# A nanobody on the loops and strands of a DUF503 protein

The surface covered by this nanobody belongs to a DUF503 domain-containing protein and is formed by two loops and the strands beside them. One loop presents a tyrosine, a glutamate and an asparagine, while the other sets a leucine and a tryptophan among polar and charged neighbours. Nothing here is measured: all structures and binding outcomes are computational predictions.

Target sequence: MIIYAEIECLLYESNSLKEKRSLIKKVLSKIKNDFNVSVAELDYHDLWQRTKLGIVTISNEKARAEKVIQSVLKMIDTFPELERTITEIERV

Starting nanobody: QVQLVESGGGLVQAGGSLRLSCAASGFTLSNSTVAWYRQAPGKEREWVAAIWLLVGRTKYADSVKGRFTISRDNAKNTVYLQMNSLKPEDTAVYYCYVEYRSSYWGQGTQVTVSA

Backbone model:
């Protein structure tokens, strides 16, 4: 089972590209280290207060793959600097 | 084609008030983030206030909290910065910054606060 998610967030504490990239680097590293996923920033690389992340996971069980994606979303929601706005999930 | 026009700057005495406007044309602001930045002579451009129009959240730099209020008029496609209790250190060129799919800057409006 492959689950792909695209996640758009607003950034509330970023007032420069440097600050945005520092925050996104922290978020991507935490996702990469804590979860069995591949993750990248997909769009808005030059915007200071907006990002789009892509996440993919593979598992031999549908329920396990879905649990991983939901756990990543829950972790993103723990960052007070971020607000998730659009989340699109595709199950392959 | 996309334009941001700041207005409402000028000369005011300390303790006075001004309202800055940022009017957009060529796109609709309603899902964007709008921020105000300012730059005093010889200093780096600094963030002042922001509104995330999609969700209605506002934030302010500590130096302006309680004195400045950011607001919007969707019908006029305009964001405002109400500046009260102005101080000489608020003297700067004020810039409107907008993000949605791309980012845009206005040309700036001068605010001068005399002692």
């Amino acid at each position: 089972m492959i689950i792909y998610a695209e996640i758009e967030c607003l950034l509330y504490e970023s007032n420069s590209l440097k600050e945005k990239r520092s925050l996104i680097k922290k978020v991507l590293s935490k996702i990469k280290n804590d979860f069995n996923v591949s993750v990248a920033e997909l769009d808005y690389h030059d915007l200071w207060q907006r990002t789009k992340l892509g996440i993919v996971t593979i598992s031999n069980e549908k329920a396990r793959a879905e649990k991983v994606i939901q756990s990543v979303l829950k972790m993103i929601d723990t960052f007070p600097e971020l607000e998730r706005t659009i989340t699109e999930i595709e199950r392959v | 084609q996309v334009q941001l026009v700041e207005s409402g700057g000028g000369l005011v005495q300390a303790g006075g008030s001004l309202r800055l406007s940022c009017a957009a044309s060529g796109f609709t602001l309603s899902n964007s983030t709008v921020a105000w930045y300012r730059q005093a002579p010889g200093k780096e451009r600094e963030w002042v206030a922001a509104i995330w129009l999609l969700v209605g959240r506002t934030k302010y730099a500590d130096s302006v909290k309680g004195r400045f209020t950011i607001s919007r008029d969707n019908a006029k496609n305009t964001v405002y910065l109400q500046m009260n209790s102005l101080k000489p250190e608020d003297t700067a060129v004020y810039y409107c910054y907008v993000e949605y799919r791309s980012s845009y800057w206005g040309q700036g409006t001068q605010v001068t606060v005399s002692a």

Residues are numbered sequentially along each chain, without an antibody numbering scheme. At the start, the binder's CDR2 covers target L10, L11, Y12, E13 and T85, while CDR1 and CDR3 meet the stretch from target L47 to R50. The binder's framework touches target N15 and W48. All swaps are in the binder, and each mutant is made from and compared with the baseline, the best design up to that point.

## CDR3 beside target W48 and R50

The first mutant is Y100D, at a CDR3 residue that hydrogen-bonds to target R50 through its backbone. The score is essentially unchanged, and the starting design remains the baseline. Aspartate keeps the backbone bond but forms no salt bridge with R50, so the side chain seems to matter little.

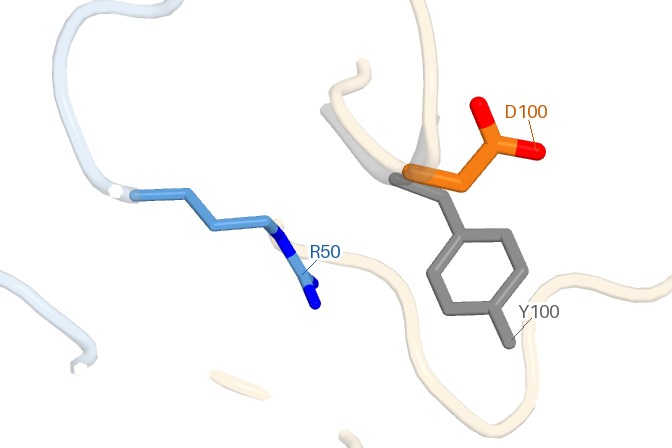
Y100D beside target R50, with the old side chain in gray, the new one in orange and the target in blue. Throughout, dashed lines are the polar contacts of just the one model drawn; the text goes by what most predictions agree on, which may be fewer bonds.

Y97R replaces a CDR3 tyrosine that rests against target W48. The result is a large predicted gain, and R97 joins the baseline. The arginine also lies against W48, while binder Y37 loses its hydrogen bond to the backbone of target N15. A flat, positively charged guanidinium group can pair favourably with an indole ring, so a cation–π interaction is a plausible reason, although the contacts alone do not establish it.

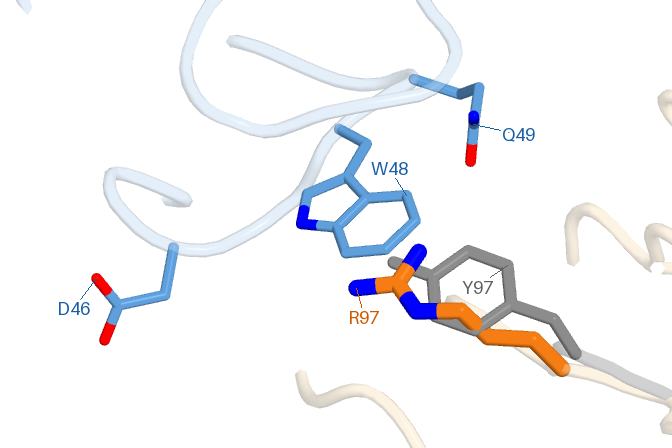
Y97R with target D46, W48 and Q49.

Y100L+S103G changes two CDR3 residues. In this baseline Y100 leans on target R50 as well as bonding to it, and S103 just grazes target L47. The mutant is far less likely to bind, by the model, and is dropped. It cannot be placed reliably on the target, so its contacts are unknown. Glycine may loosen the loop, but its effect cannot be separated from that of the leucine.

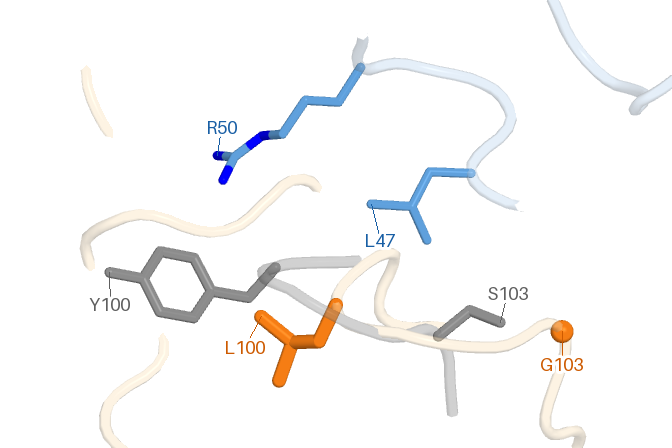
Y100L+S103G laid onto the baseline's pose, with target L47 and R50.

## The edges: target Y12, E13 and R50

N31D+K59F alters CDR1 and CDR2 together. N31 has no persistent partner in this baseline, whereas K59 lies along target Y12 and forms a salt bridge with target E13. A large predicted loss rules the pair out, and the binding mode becomes uncertain. Phenylalanine cannot replace the salt bridge, and both swaps make the binder more negative, either of which may contribute.

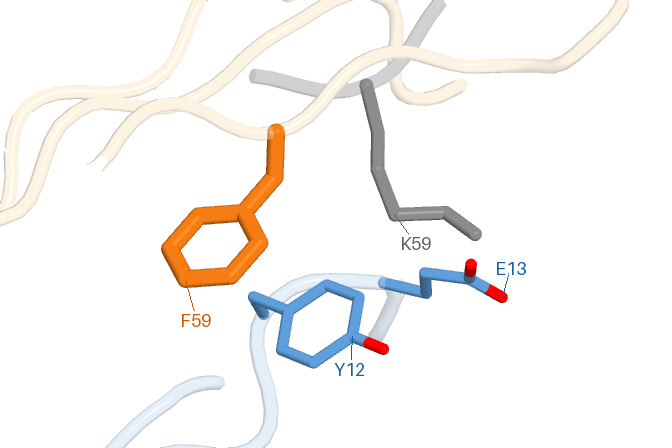
K59F, one of the two swaps, with target Y12 and E13.

Y100A removes the ring that leans on target R50. By the score it is level with the baseline, and it is not kept. The backbone bond survives, and neighbouring binder R101 gains a salt bridge with target D43 and a hydrogen bond to target Y44. The ring appears dispensable, although these new contacts may be offsetting its removal.

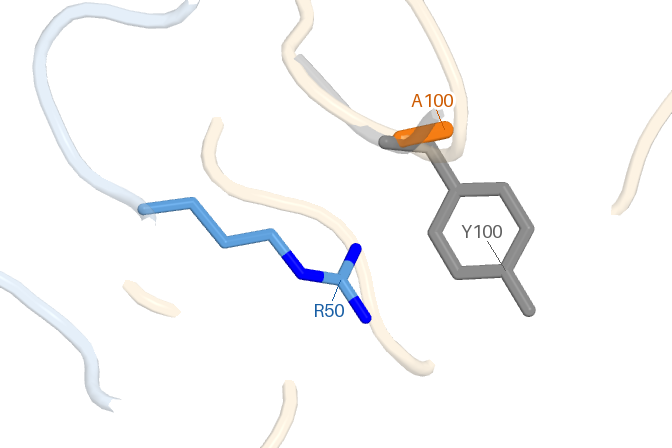
Y100A with target R50.

K59R+R97I changes the lysine that meets target Y12 and E13, along with the arginine on target W48. This mutant is far inferior by the score and is discarded, with no trustworthy complex to inspect. Position 59 keeps its charge, so suspicion falls on the short, branched, neutral isoleucine at 97, though neither swap is tested alone.

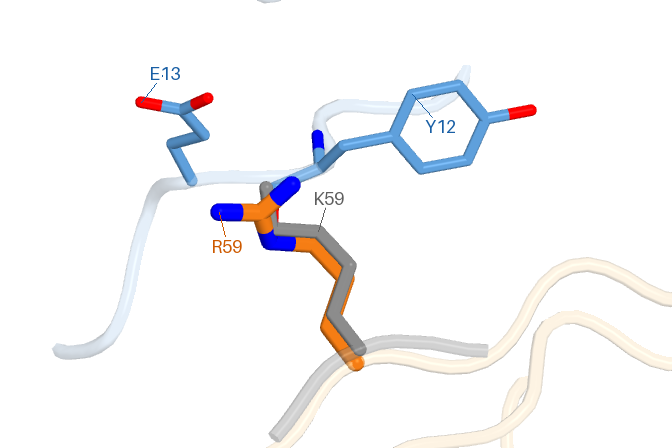
K59R, one of the two swaps, with target Y12 and E13.

## CDR2 and CDR3 across both loops

In R57L+S102R, the CDR2 arginine being replaced lies against target Y12, and the CDR3 serine only brushes target L47. The model finds the mutant much less likely to bind and settles on no clear orientation, so the baseline stands. Leucine removes a charge beside an aromatic ring, and arginine may crowd the space that serine occupied. Either could be responsible.

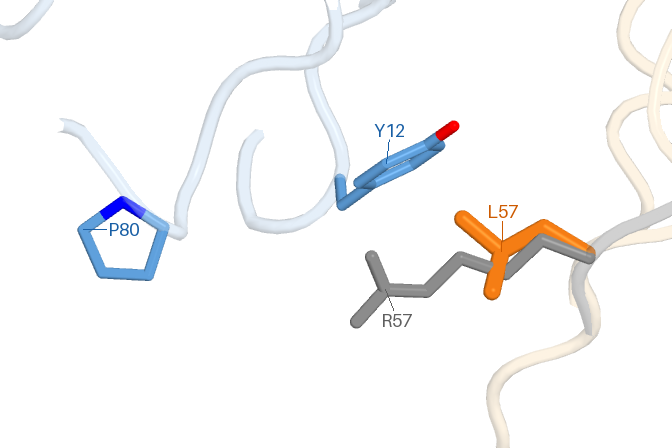
R57L overlaid on the baseline's pose, with target Y12 and P80.

L54N+E99L makes a hydrophobic position polar and a polar one hydrophobic. L54 in CDR2 touches target T85. E99 in CDR3 nestles against target L47, W48 and Q49, and hydrogen-bonds to the backbone of the latter two. The predicted loss is large, the docking is unreliable, and the pair is rejected. A leucine side chain cannot accept hydrogen bonds, so the target backbone may be left without a partner, while asparagine offers T85 less hydrophobic surface.

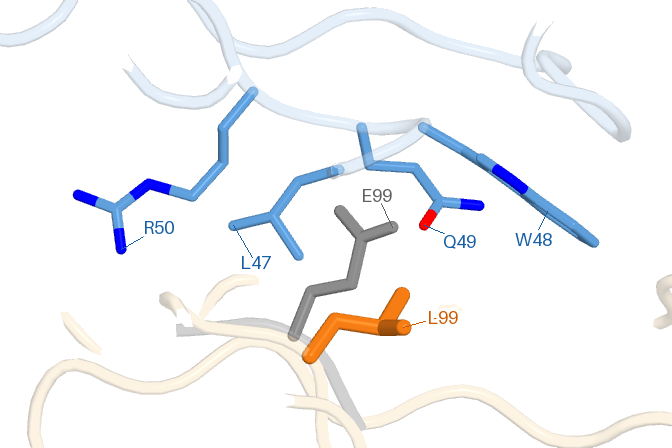
E99L, one of the two swaps, with target L47, W48, Q49 and R50.

R97E+S102T reverses the charge against target W48 and adds a methyl group to the serine that skims target L47. It proves far inferior by the score and is set aside. No dependable structure emerges, but a carboxylate is a poor partner for the electron-rich face of tryptophan. That makes R97E the likelier cause, without clearing the threonine.

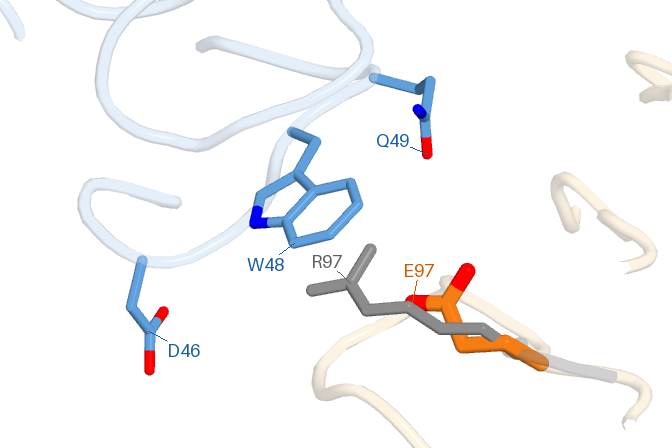
R97E, one of the two swaps, with target D46, W48 and Q49.

W52L+R101W removes a tryptophan from CDR2 and adds one to CDR3. W52 spans target L10, L11, Y12 and Q49 and hydrogen-bonds to the L11 backbone, while R101 makes only glancing contact with target Y44 and L47. Binding is much less likely, by the model, so neither swap is kept. With the arrangement unresolved, one can only infer that leucine covers too little of this patch, or that the new tryptophan is hard to accommodate.

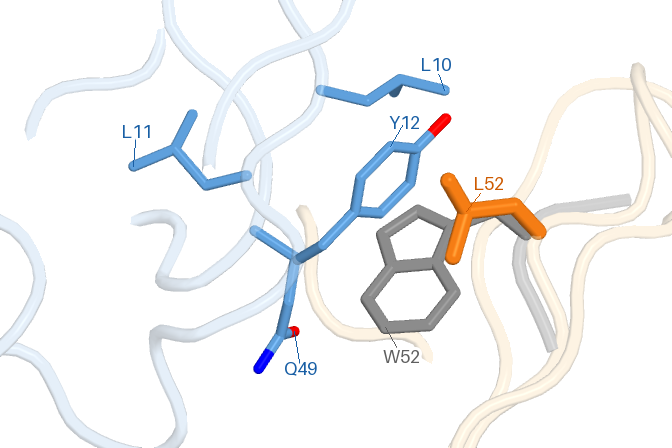
W52L laid onto the baseline's pose, with target L10, L11, Y12 and Q49.

R57Y+R101W puts aromatic rings in place of the arginine on target Y12 and the one near target Y44 and L47. A large predicted loss follows, without a credible complex, and the baseline is unchanged. R101W is common to this mutant and the previous one, which makes it a suspect, but the removal of two positive charges could also account for the result.

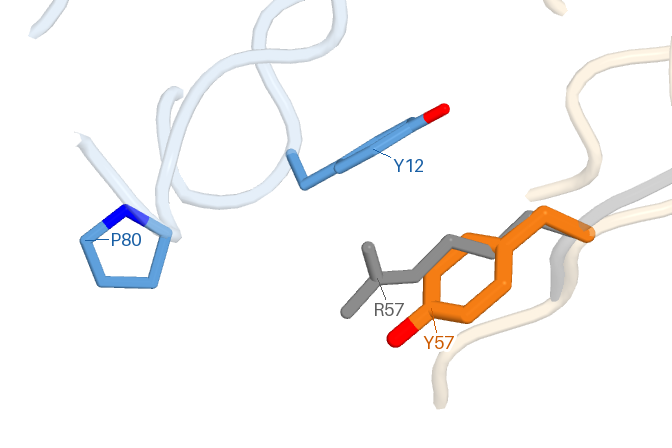
R57Y overlaid on the baseline's pose, with target Y12 and P80.

V55K+Y100S changes the CDR2 valine that touches target L10 and the CDR3 tyrosine at target R50. The mutant falls far below the baseline by the score and is abandoned, its position on the target uncertain. Since alanine is tolerated at 100, the lysine is the more probable cause: it puts a long, charged chain where a compact hydrophobic group meets a leucine.

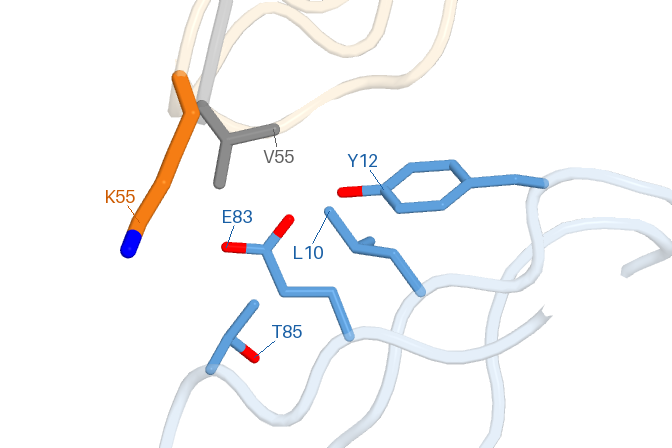
V55K laid onto the baseline's pose, with target L10, Y12, E83 and T85.

R97F+E99F places phenylalanines at the CDR3 position on target W48 and at the one that bonds to the backbone of target W48 and Q49. The outcome is a large predicted loss, and the swaps go no further. The model offers no firm binding geometry. Extra hydrophobic surface probably cannot make up for the missing positive charge and backbone hydrogen bonds.

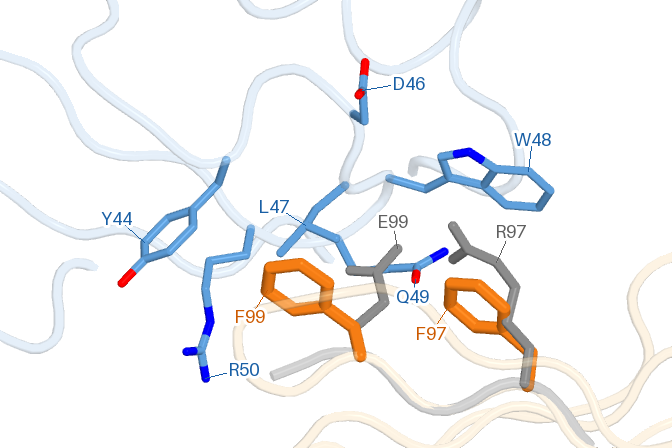
R97F+E99F overlaid on the baseline's pose, with target Y44 and D46 through R50.

## Around target L10, Y12 and E83

W52Y+R57K makes two conservative changes in CDR2, at the tryptophan covering target L10, L11, Y12 and Q49 and at the arginine on target Y12. The mutant is more likely to bind, by the model, and becomes the baseline. Y52 keeps contact with L10 and Y12 and hydrogen-bonds to the backbone of target E13 instead of L11. K57 leaves Y12 for a salt bridge with target E83.

The framework adjusts too: binder Y37 touches and hydrogen-bonds to target N15, and binder W47 reaches target E13. Meanwhile, binder T33 loses contact with target Q49, and binder K59 loses its salt bridge with E13. The benefit may come from the new ion pair or from the wider reseating, and neither swap can take sole credit.

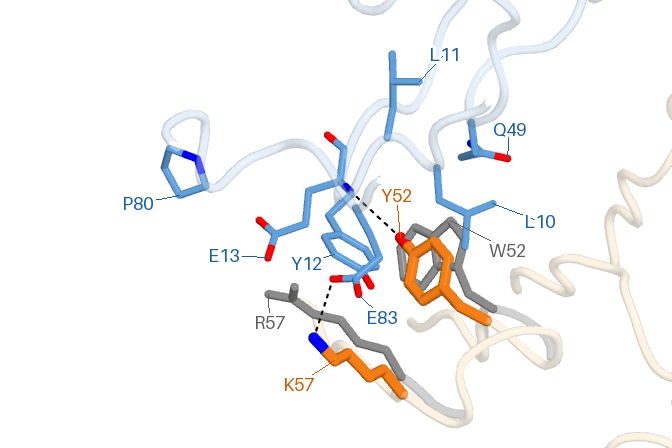
W52Y+R57K with target L10 through E13, Q49, P80 and E83.

K57I+E99Q neutralises the lysine paired with target E83 and the glutamate bonded to the backbone of target W48 and Q49. Far inferior by the score, it is not carried forward, and no stable placement is predicted. Isoleucine cannot form the salt bridge, and glutamine, despite its similar shape, is a weaker hydrogen-bond acceptor than glutamate. Both changes could matter.

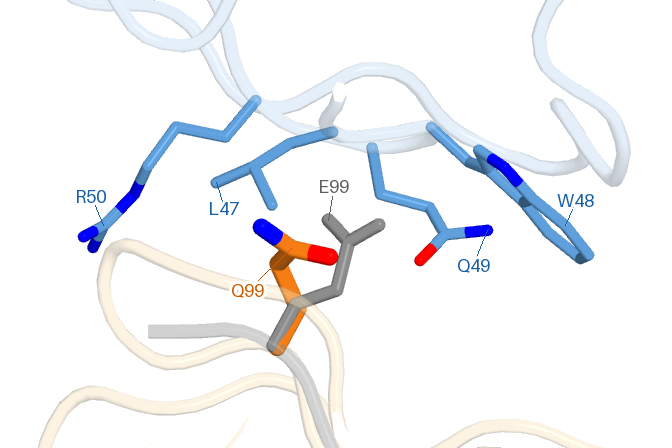
E99Q laid onto the baseline's pose, with target L47, W48, Q49 and R50.

## CDR3 along target D46 to R50

Y100E+S103Y replaces the tyrosine that leans on and backbone-bonds to target R50, and enlarges the serine at the fringe of target L47. There is a predicted gain, and both swaps enter the baseline. E100 retains only the backbone bond, Y103 lies against target D46 and L47, and binder R101 forms a salt bridge with target D43. Binder W47 and Y52 give up their contacts with target E13. Because the D43 bridge also appears in Y100A without benefit, the added coverage by Y103 is an attractive explanation, though it is not isolated.

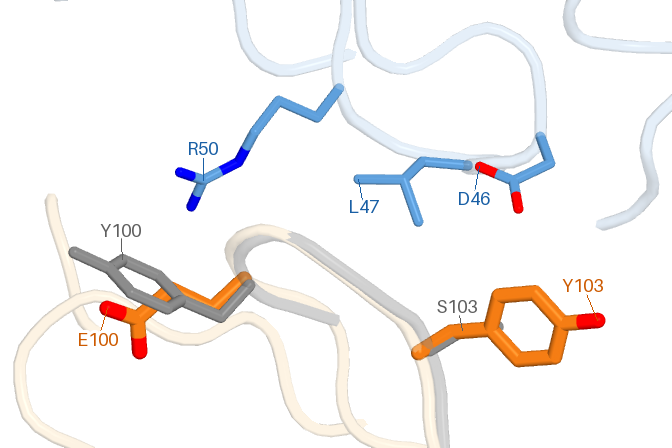
Y100E+S103Y with target D46, L47 and R50.

R97L changes only the arginine that rests on target W48 and now also hydrogen-bonds to target Q49. This mutant is much less likely to bind, by the model, so R97 stays. Leucine hardly reaches W48, and binder Y37 loses its contacts with target N15 and W48. New interactions appear, from binder Y52 to Q49, binder E99 to target R50 and binder Y103 to the W48 backbone, but they do not compensate. Arginine's reach and charge seem to help seat both CDR3 and the framework.

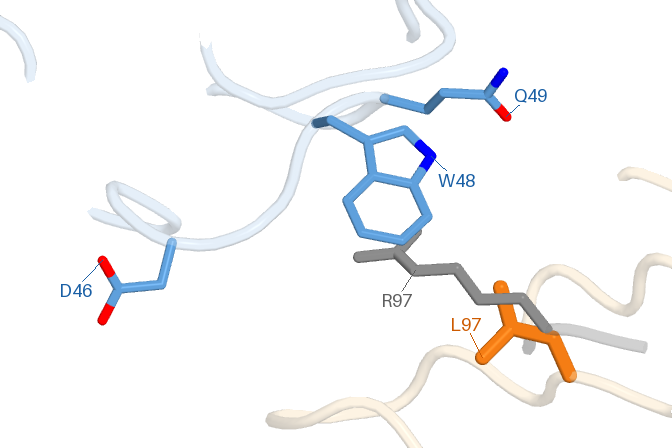
R97L with target D46, W48 and Q49.

Y103H puts a smaller, more polar ring in place of the tyrosine covering target D46 and L47. This single swap brings a large predicted loss and is rejected, and the model no longer locates the binder with confidence. Histidine may cover L47 less well. However, earlier baselines manage with serine here, so lost contact alone does not explain the size of the effect.

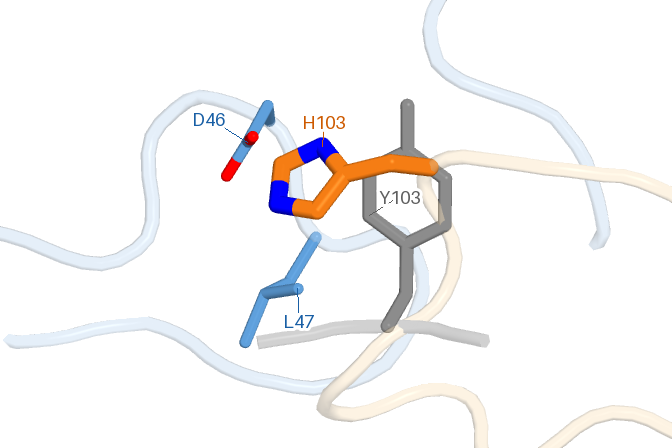
Y103H overlaid on the baseline's pose, with target D46 and L47.

## The assembled interface

The best design carries W52Y+R57K+Y97R+Y100E+S103Y. It is far superior to the starting nanobody by the score, and its interface is predicted with confidence.

Final nanobody: QVQLVESGGGLVQAGGSLRLSCAASGFTLSNSTVAWYRQAPGKEREWVAAIYLLVGKTKYADSVKGRFTISRDNAKNTVYLQMNSLKPEDTAVYYCRVEERSYYWGQGTQVTVSA

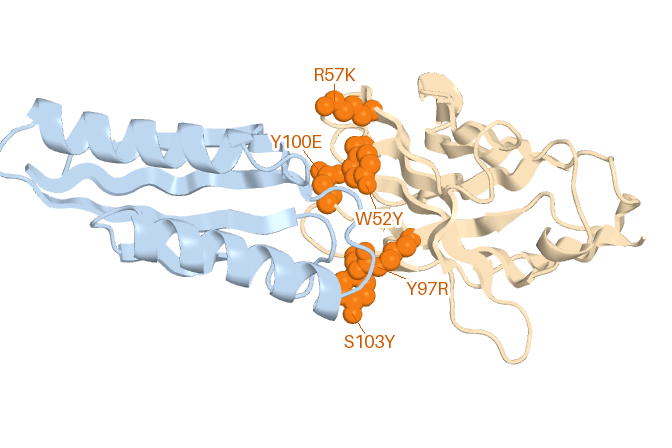
The final complex, with the target in pale blue, the binder in pale orange and the side chains that differ from the start as orange spheres.

The predictions favour a binder that surrounds target W48, using R97 and E99 from CDR3 and Y37 and W105 from the framework. The clearest preference is for arginine at 97, which outperforms both tyrosine and leucine in single swaps. At 103, tyrosine is strongly preferred to histidine against target D46 and L47. Glutamate at 99 suits the backbone of target W48 and Q49, although it is only ever replaced alongside another residue. Position 100 bonds through its backbone and accepts several side chains.

Elsewhere the evidence comes from paired swaps. It favours an aromatic residue at binder position 52 over target L10 and Y12, hydrophobic residues at 54 and 55 against target T85 and L10, and lysine at 59 beside Y12. Positive side chains at 57 and 101 can pair with target E83 and D43. The changes to avoid, by these predictions, are removing the positive charge at 97 or 57, neutralising 99, charging 55 and putting tryptophan at 101. This surface appears to reward well-placed charges and hydrogen bonds more than added hydrophobic bulk.